The binder covers a patch of β-strands and adjoining loops on a carboxypeptidase regulatory-like domain-containing protein from Planctomycetaceae. Nonpolar side chains lie along the strands, while the loops carry several acidic residues and a lysine. The binder is an antibody Fv, and residues are numbered sequentially along each chain, not by an antibody scheme. Nothing here is measured: all structures and all effects on binding are a model's predictions.

Target sequence: MNRRSFNLVSLFNLFIFTLAGCTGATEPKLPELIPAMGTVSVDDKPAAGVTVRFVPKTGTPGNGSSAVTDEKGSFVLNYINGAAGIPPGAYDVTFSKFEMPDGSAVSQDIQPESVGAKQVIPNQYTNVPSGKEANVSAESDFFEFKL

Starting heavy and light chains: VH: QVQLQQSDAELVKPGASVKISCKASGYKTTNSKSHWAKQKPEQGLEWIGYIELNKGETKYNEKFKGKATLTADKSSSTAYMQLNSLTSEDSAVYFCKRGWISHWGQGTTLTVSS VL: DIQMTQSPASLSVSVGETVTITCRASENIDILLAWYQQKQGKSPQLLVYAVILRRDGVPSRFSGSGSGTQYSLKINSLQSEDFGSYYCQHIDSDPITFGGGTRLEIK

Predicted starting complex, target first:
């Protein structure tokens, strides 16, 4: 387990949304992005390969972000345009990990059920409301999630 | 947008105590940790500990247990560090910071002079 | 406790040179590493977090790398404003610790 960090090519999920109104309104300027990191554990053990999604609550700008945890259960979030950080505000946080029967990972481009994969994260944490939240700010930028 | 304002420099005698403050202004920060670090002249940074402002929960570097006491007033978003039984080894700049990478305070210079 | 060993302690270089600063952690810290720049008389400022991610506004001549226990900060085509001190930091466990620092001086 000696190599990681920038090897996490799945640190980004880019969803480009075109904001189009009837009048062609310009997209509002986002506030300064906050570097946000954290950890995930399940039953007090680091949980690797978990997809962590930050879903904006009402009043939080932007479309959220997601990342996949590394071998120490660590994750870092980037904004959807690839910029480091996410908008400050409140987020619901969900967790998902699908495994093949032999314990191997499932490609992110494949519907897990089509290849016999199963969700290994307790269902209460996989969708909003999950009971897990993050308030992102310059003073609150690191989140420990214990599932 | 968040500014951390630390109390002014202190010149004190050995054996005294001092209380350094760190106040956040700007948007609300009541659920953050206030970390503290020591930097002696031309030396590196040394972590002292943190206090979580909302619950008052503390964690200390073992080296500073008994030397530093961390407290907070969440209504004013202010953290405090009291340093006891001062010696010349306590002469340093002391910084507060909030969160992992939040703004650092401007530093408070403490000079302990016999 | 996790110890951070940073090298070199000081370096005298000219504008336009490329500099590499290294940190070794006493145990695996994954992505839980940050780099700070400190100008004399000023507070530390974040440059890079999660090993490789530059804070918004940090020039691309700064790059972080590494994994496991070995990490580096590289400064390409060094500019006059880059002189100062540099520190690595981990937050994998309590206590958080810093590297001993690297003083970067103009030759």
């Amino acid at each position: 387990m000696n190599r990681r960090s920038f090897n996490l090519v799945s640190l980004f999920n880019l969803f480009i949304f075109t904001l189009a109104g009837c009048t062609g309104a310009t997209e509002p300027k986002l506030p300064e992005l906050i570097p946000a990191m954290g950890t995930v554990s399940v039953d007090d053990k680091p949980a690797a390969g978990v997809t962590v999604r930050f879903v904006p609550k009402t009043g939080t700008p932007g479309n959220g972000s997601s990342a996949v945890t590394d071998e120490k259960g660590s994750f870092v979030l980037n904004y959807i345009n690839g910029a480091a950080g996410i908008p400050p505000g409140a987020y619901d946080v969900t967790f998902s990990k699908f495994e093949m029967p032999d314990g191997s990972a499932v490609s992110q481009d494949i519907q897990p059920e089509s290849v016999g994969a199963k969700q290994v994260i307790p269902n209460q944490y996989t969708n909003v409301p999950s009971g897990k939240e993050a308030n992102v700010s310059a003073e609150s930028d690191f989140f420990e999630f214990k599932l | 947008q968040v500014q951390l304002q630390q109390s002014d420099a202190e010149l004190v005698k050995p054996g005294a105590s001092v209380k350094i403050s760190c106040k956040a202004s700007g948007y609300k920060t009541t659920n953050s940790k206030s970390h503290w670090a020591k930097q002696k002249p031309e030396q590196g940074l040394e972590w002292i500990g943190y206090i979580e402002l909302n619950k008052g929960e503390t964690k200390y570097n073992e080296k500073f247990k008994g030397k530093a006491t961390l407290t907070a007033d969440k209504s004013s978003s202010t953290a405090y560090m009291q340093l006891n039984s001062l010696t010349s080894e306590d002469s340093a700049v002391y910084f507060c910071k909030r969160g992992w990478i939040s703004h650092w305070g401007q530093g408070t210079t403490l000079t302990v002079s016999s | 406790d996790i110890q951070m060993t940073q090298s070199p302690a000081s370096l005298s270089v000219s504008v336009g040179e490329t500099v590499t600063i290294t940190c070794r952690a006493s145990e695996n810290i994954d992505i839980l590493l940050a780099w700070y720049q400190q100008k004399q008389g000023k507070s530390p400022q974040l440059l890079v977090y999660a090993v490789i991610l530059r804070r918004d506004g940090v020039p691309s001549r700064f790059s972080g790398s590494g994994s496991g226990t070995q990490y580096s900060l590289k400064i390409n085509s060094l500019q006059s404003e880059d002189f100062g001190s540099y520190y690595c930091q981990h937050i994998d466990s309590d206590p958080i610790t810093f590297g001993g620092g690297t003083r970067l001086e103009i030759k």

Binder residues are marked heavy or light, and residues without a chain label belong to the target. Each trial is compared with the parent sequence, meaning the best design up to that point.

Trial 1 combines light I31H and light I52L. Light I31, in CDR-L1, rests against the strand residues M37, S74, F75 and V76, while light I52, in CDR-L2, has no lasting contact with the target. Think of the pair as a predicted downgrade to binding. The variant cannot be placed reliably on the target. A polar imidazole may suit this largely nonpolar spot less well than isoleucine, though the two swaps cannot be separated.

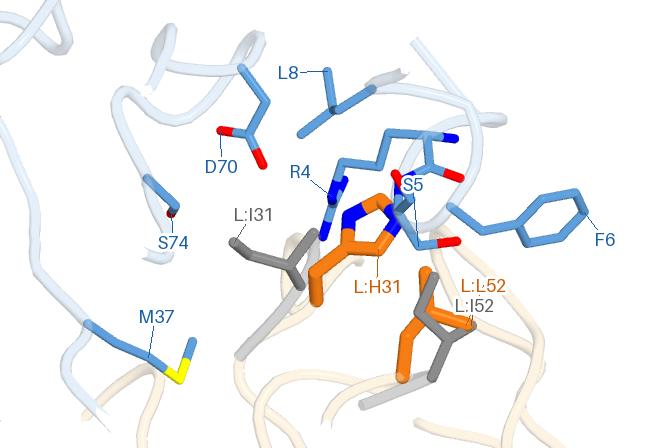
Light I31H and I52L laid onto the parent's pose near M37, D70 and S74, with old side chains in gray, new ones in orange and target residues in blue. Only one of the repeated predictions is pictured each time, with dashes for its possible hydrogen bonds; the description keeps to bonds found in a majority of the models.

Trial 2 pairs heavy S32T with light D92F. Heavy S32, in CDR-H1, only grazes E139, and light D92, in CDR-L3, forms a salt bridge with K72. The double substitution reduces predicted affinity for the target. No dependable binding arrangement emerges. Phenylalanine cannot supply the charge that pairs with K72, which is one possible cause, but the added methyl of threonine may also matter.

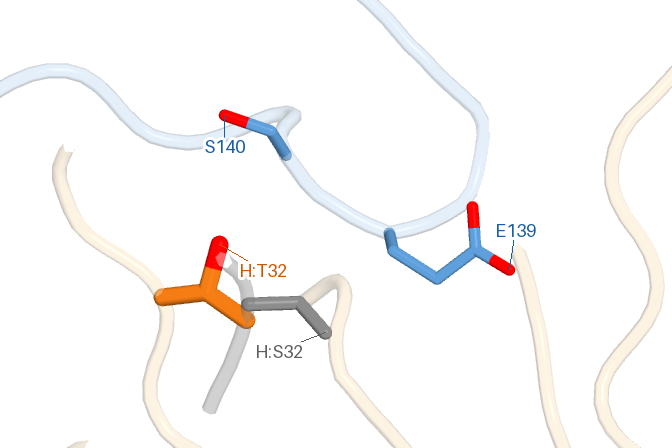
Heavy S32T beside the target's E139 and S140.

Trial 3 makes heavy T29R and light V51S. Heavy T29, in CDR-H1, leans on E139, and light V51, in CDR-L2, makes no consistent target contact. These swaps, applied to this binder, are expected to yield a looser binder of the target. Its position on the target is uncertain. Arginine might seem a natural partner for glutamate, but its long side chain may not fit here, or the serine may unsettle CDR-L2.

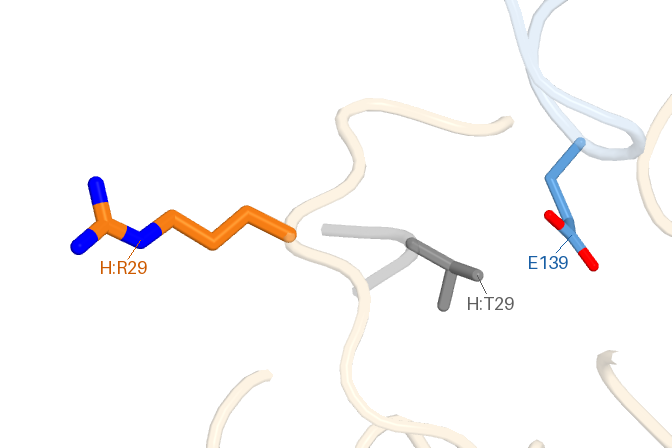
Heavy T29R laid onto the parent's pose next to E139.

Trial 4 tests heavy S32L with light L32N. The heavy serine sits at the edge of E139, while the light leucine, in CDR-L1, lies against S74 and F142. If both are engineered into this binder, the target is predicted to find it a looser partner. The model settles on no trustworthy pose. An amide is probably a poor replacement for leucine beside the F142 ring, although the bulkier heavy residue could share the blame.

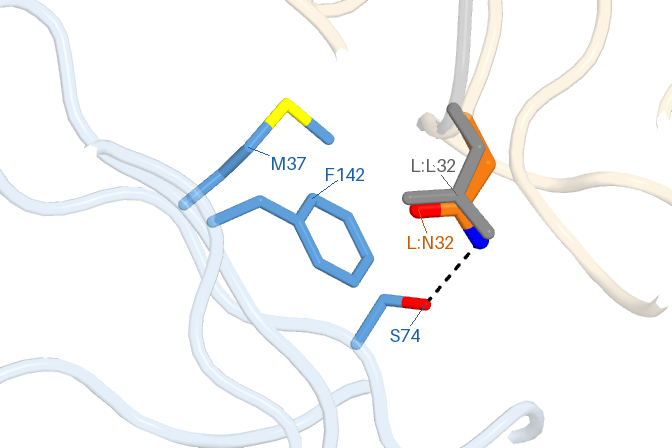
Light L32N with the target's M37, S74 and F142.

Trial 5 is heavy G99H alone. This CDR-H3 glycine brushes A138, E139 and D141. Think of the swap as a downgrade to modelled binding. The variant has no well-defined placement. Glycine lets a loop approach closely and adopt unusual backbone angles, so histidine may either crowd the target's loop or distort CDR-H3.

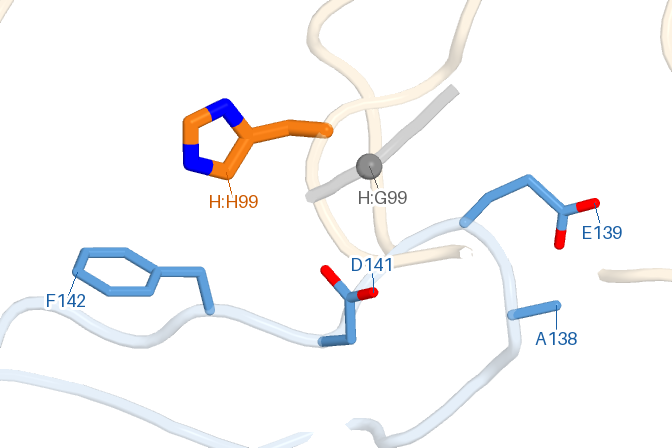
Heavy G99H laid onto the parent's pose near A138, E139, D141 and F142.

Trial 6 is light I31W, replacing the isoleucine that nestles against M37, S74, F75 and V76. The substitution reduces computed affinity for the target. The resulting pose is too uncertain to read contacts from. With only one swap, the loss belongs to this position. Together with the histidine variant, it suggests that a compact branched side chain fits these strands better than a ring.

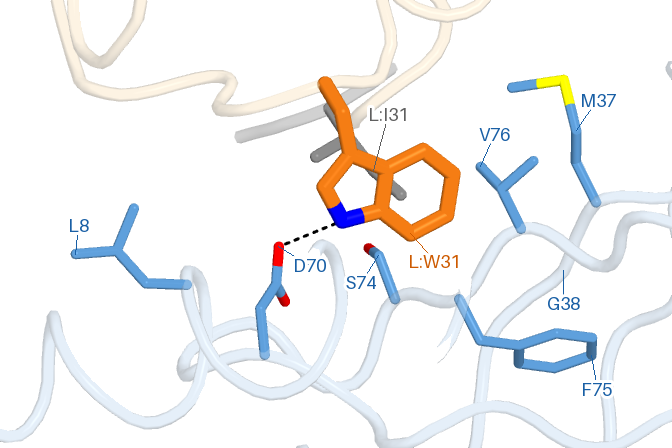
Light I31W among the target's M37, S74, F75 and V76.

Trial 7 is light A50S, in CDR-L2, where the alanine methyl meets M37 and V76. Applied to this binder, it yields a predicted looser binder of the target. No convincing complex is found. Serine adds little bulk, so the likely cost is a hydroxyl placed against methionine and valine without a good hydrogen-bonding partner.

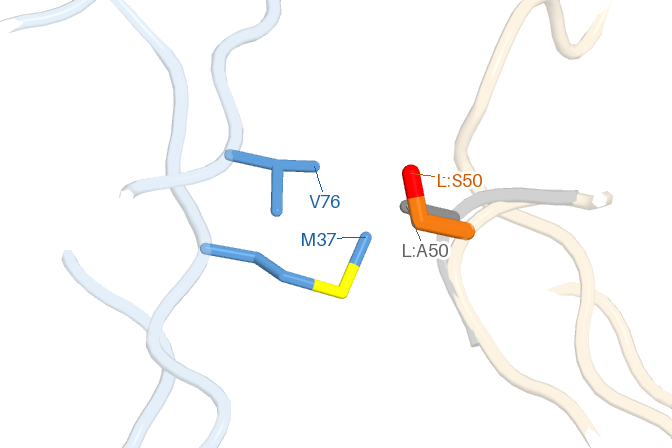
Light A50S facing M37 and V76.

Trial 8 is heavy K28T, at a CDR-H1 lysine with no regular target contact. If it is engineered into this binder, the target is expected to find it a tighter partner. The threonine just reaches E139, and heavy S102 gains a hydrogen bond to D141. Meanwhile heavy I101 leaves P35, and K72 loses its hydrogen bond with light N28 and its salt bridge with light D92. These mixed changes do not clearly explain the gain. Heavy K28T joins the parent sequence.

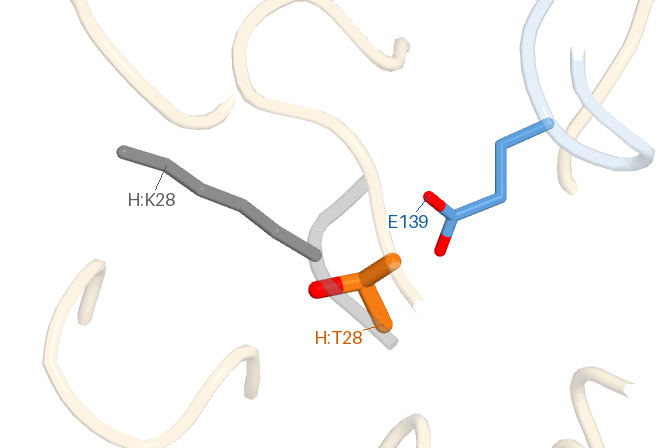
Heavy K28T near the target's E139.

Trial 9 is heavy W100L, in CDR-H3. The tryptophan lies against F142 and makes a backbone hydrogen bond to D141. Think of the swap as a predicted upgrade to binding. Leucine keeps both interactions. Heavy I101 also returns to P35, and light N28 and light D92 recover their links to K72. The smaller side chain may let both chains seat more comfortably while still covering F142. Heavy W100L is carried forward.

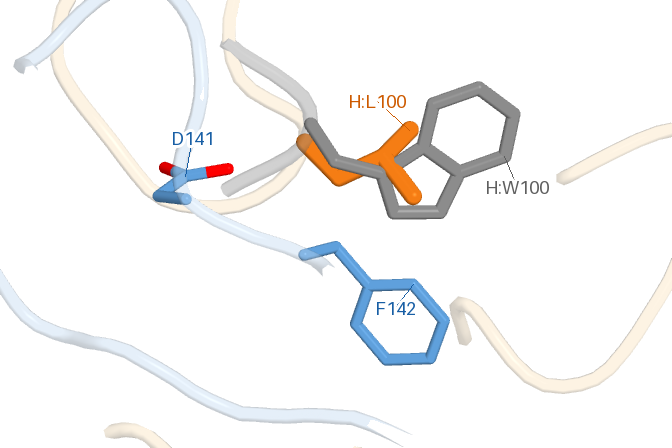
Heavy W100L beside D141 and F142.

Trial 10 combines heavy I101F and light S93P. Heavy I101, in CDR-H3, touches P35, M37 and D141, with a backbone hydrogen bond to D141. Light S93, in CDR-L3, has no persistent contact. The double substitution greatly enhances predicted affinity for the target. Phenylalanine retains the isoleucine's contacts and extends to F142, which the proline also meets. Heavy T29 gains a backbone hydrogen bond to E139, light E27 forms a salt bridge with K72, and light D30 settles against D70. Heavy S102 gives up its hydrogen bonds to A138 and D141. Fuller burial of F142 from both chains is a plausible explanation, though neither swap can be credited alone. Both enter the parent sequence.

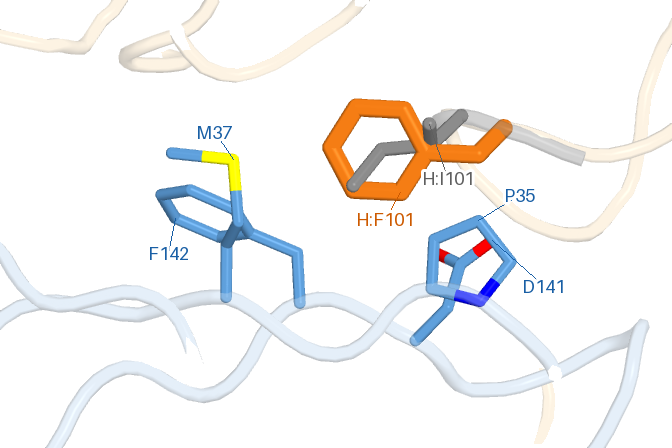
Heavy I101F with P35, M37, D141 and F142.

Trial 11 makes heavy T29S and heavy S32V. Heavy T29 has a backbone hydrogen bond to E139, and heavy S32 now sits against the same glutamate. The pair, applied to this binder, yields a looser binder of the target in the model. Both interactions survive, so the contacts do not account for the loss. Every tested variant that changes heavy S32 fares worse, but each also carries another swap. The parent sequence stands.

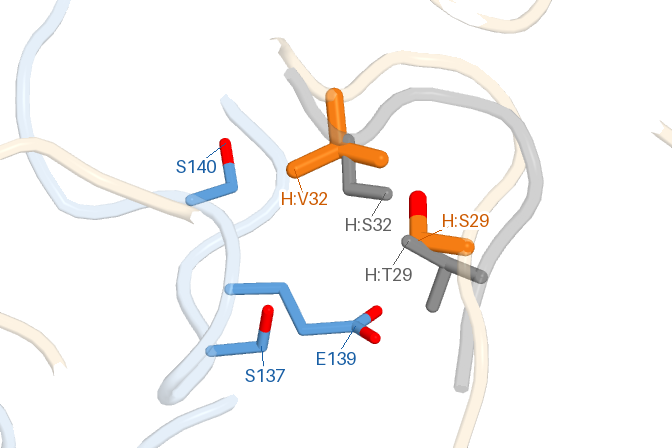
Heavy T29S and S32V near S137, E139 and S140.

Trial 12 is light R54L, at a CDR-L2 arginine that does not steadily engage the target. If it is engineered into this binder, the target is predicted to find it an essentially unchanged partner. Leucine makes only glancing contact with A84. The position is probably too peripheral for either side chain to matter much, and the arginine stays.

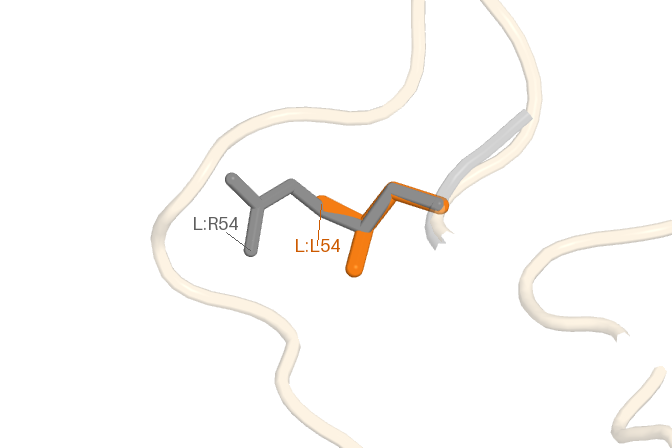
Light R54L, with no target residue close enough to be drawn.

Trial 13 pairs heavy S102Y with light I31F. Heavy S102, in CDR-H3, skims A138 and D141, while light I31 still covers M37, S74, F75 and V76. Think of the pair as a large downgrade to predicted binding. The variant cannot be positioned with confidence. Another ring at light position 31 fits the earlier pattern, but tyrosine could also crowd the target's loop.

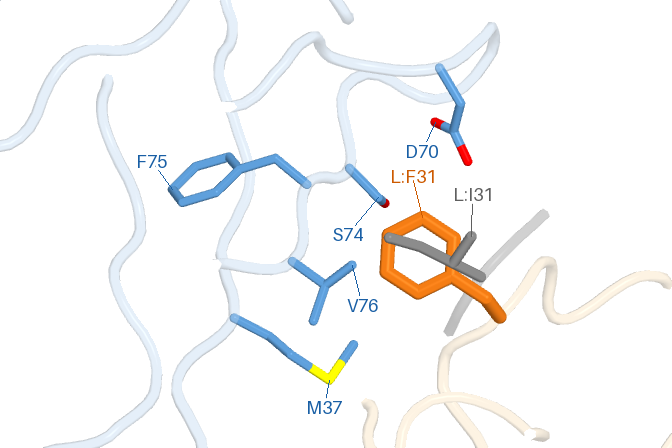
Light I31F among M37, D70, S74, F75 and V76.

Trial 14 is light D30G, in CDR-L1. The aspartate touches D70 and K72 and hydrogen-bonds to the backbone of E71 and K72, but its charge lies close to the like charges of D70 and E71. The substitution is about neutral with respect to computed affinity. Glycine keeps only faint contact with D70 and K72. Heavy F101 gains A36 and loses F142, while the heavy T29 bond to E139 and the light E27 salt bridge to K72 disappear. Relief from repulsion may roughly offset the lost interactions. The swap is not kept.

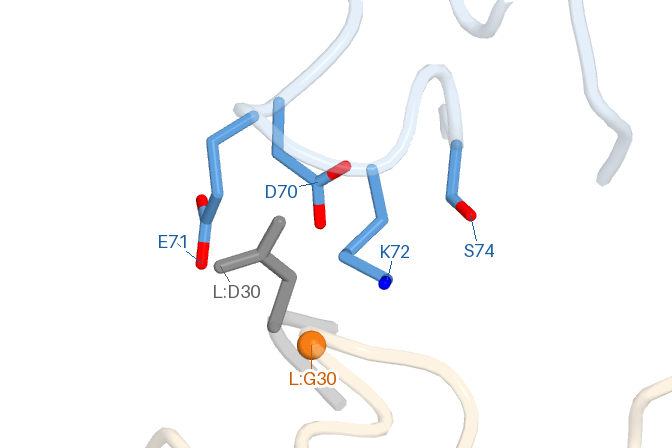
Light D30G beside D70, E71, K72 and S74.

Trial 15 is heavy T30I, at a CDR-H1 threonine with no stable target contact. Applied to this binder, it is expected to yield a looser binder of the target. Isoleucine makes no such contact either, so the interface offers no direct explanation. An effect on the shape of CDR-H1 is possible. The threonine stays.

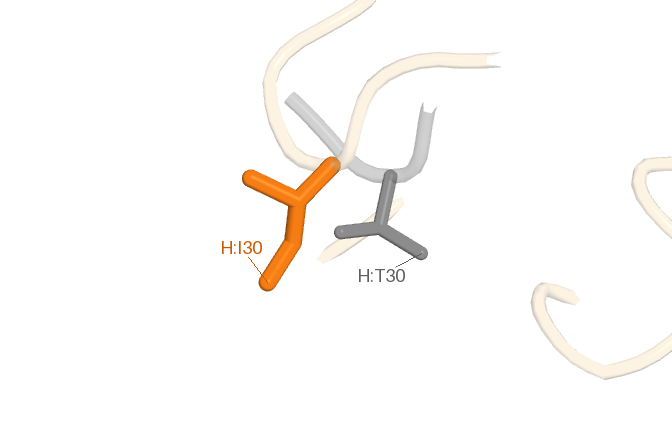
Heavy T30I, with no target residue near enough to be shown.

Trial 16 combines heavy Y27M and heavy S102Q. Heavy Y27, in CDR-H1, lightly touches E139, and heavy S102 lies just within reach of A138 and D141. If both are engineered into this binder, the target is predicted to find it a much looser partner. Methionine has no steady contact, while glutamine presses against A138. Light N28 gains a backbone hydrogen bond to K72, but heavy T29 loses its bond to E139 and heavy F101 leaves F142. A longer residue at heavy position 102 may displace CDR-H3, consistent with the tyrosine variant, though losing heavy Y27 could also disturb CDR-H1. Neither swap is kept.

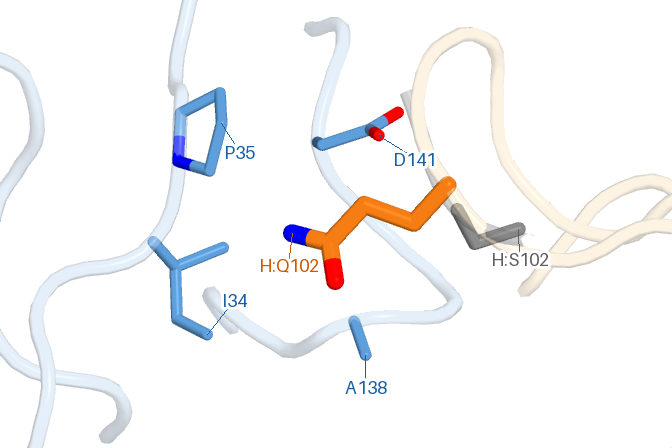
Heavy S102Q near I34, P35, A138 and D141.

The best design overall comes from trial 10 and carries heavy K28T, W100L and I101F with light S93P. It is predicted to bind far better than the starting design, with a confidently modelled interface.

Final heavy and light chains: VH: QVQLQQSDAELVKPGASVKISCKASGYTTTNSKSHWAKQKPEQGLEWIGYIELNKGETKYNEKFKGKATLTADKSSSTAYMQLNSLTSEDSAVYFCKRGLFSHWGQGTTLTVSS VL: DIQMTQSPASLSVSVGETVTITCRASENIDILLAWYQQKQGKSPQLLVYAVILRRDGVPSRFSGSGSGTQYSLKINSLQSEDFGSYYCQHIDPDPITFGGGTRLEIK

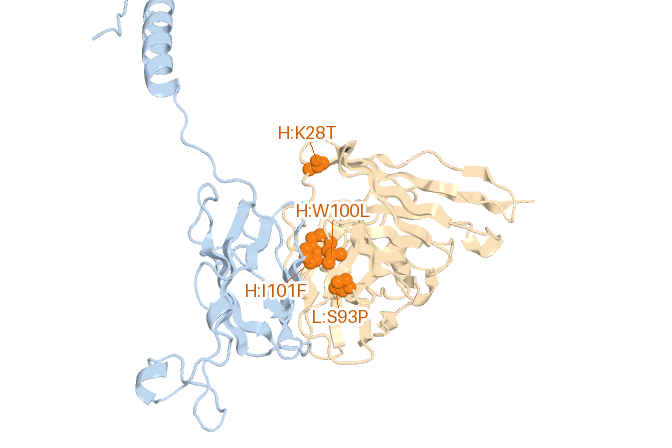
The whole final complex, with the target in pale blue, the binder in pale orange and side chains that differ from the start as orange spheres.

The predictions favor closely fitted nonpolar cover over P35, M37, V76 and F142. Around F142, that means leucine rather than tryptophan at heavy position 100, and heavy F101 together with light P93, alongside light L32 and I91. Over M37 and V76, they favor branched light I31 and small nonpolar light A50, flanked by light Y49 and L53.

The charged rim takes polar partners. In the best model, the backbones of heavy L100 and F101 bond to D141 and that of heavy T29 to E139, with short heavy T28 nearby. Salt bridges join heavy R98 to E139, heavy K33 to E144 and light E27 to K72. Light positions 30 and 54 tolerate the swaps tried there.

The predictions argue against rings at light position 31, a hydroxyl at light position 50, histidine in place of heavy G99 and isoleucine in place of heavy T30. Less certainly, because the evidence comes from paired swaps, they favor keeping small serines at heavy positions 32 and 102.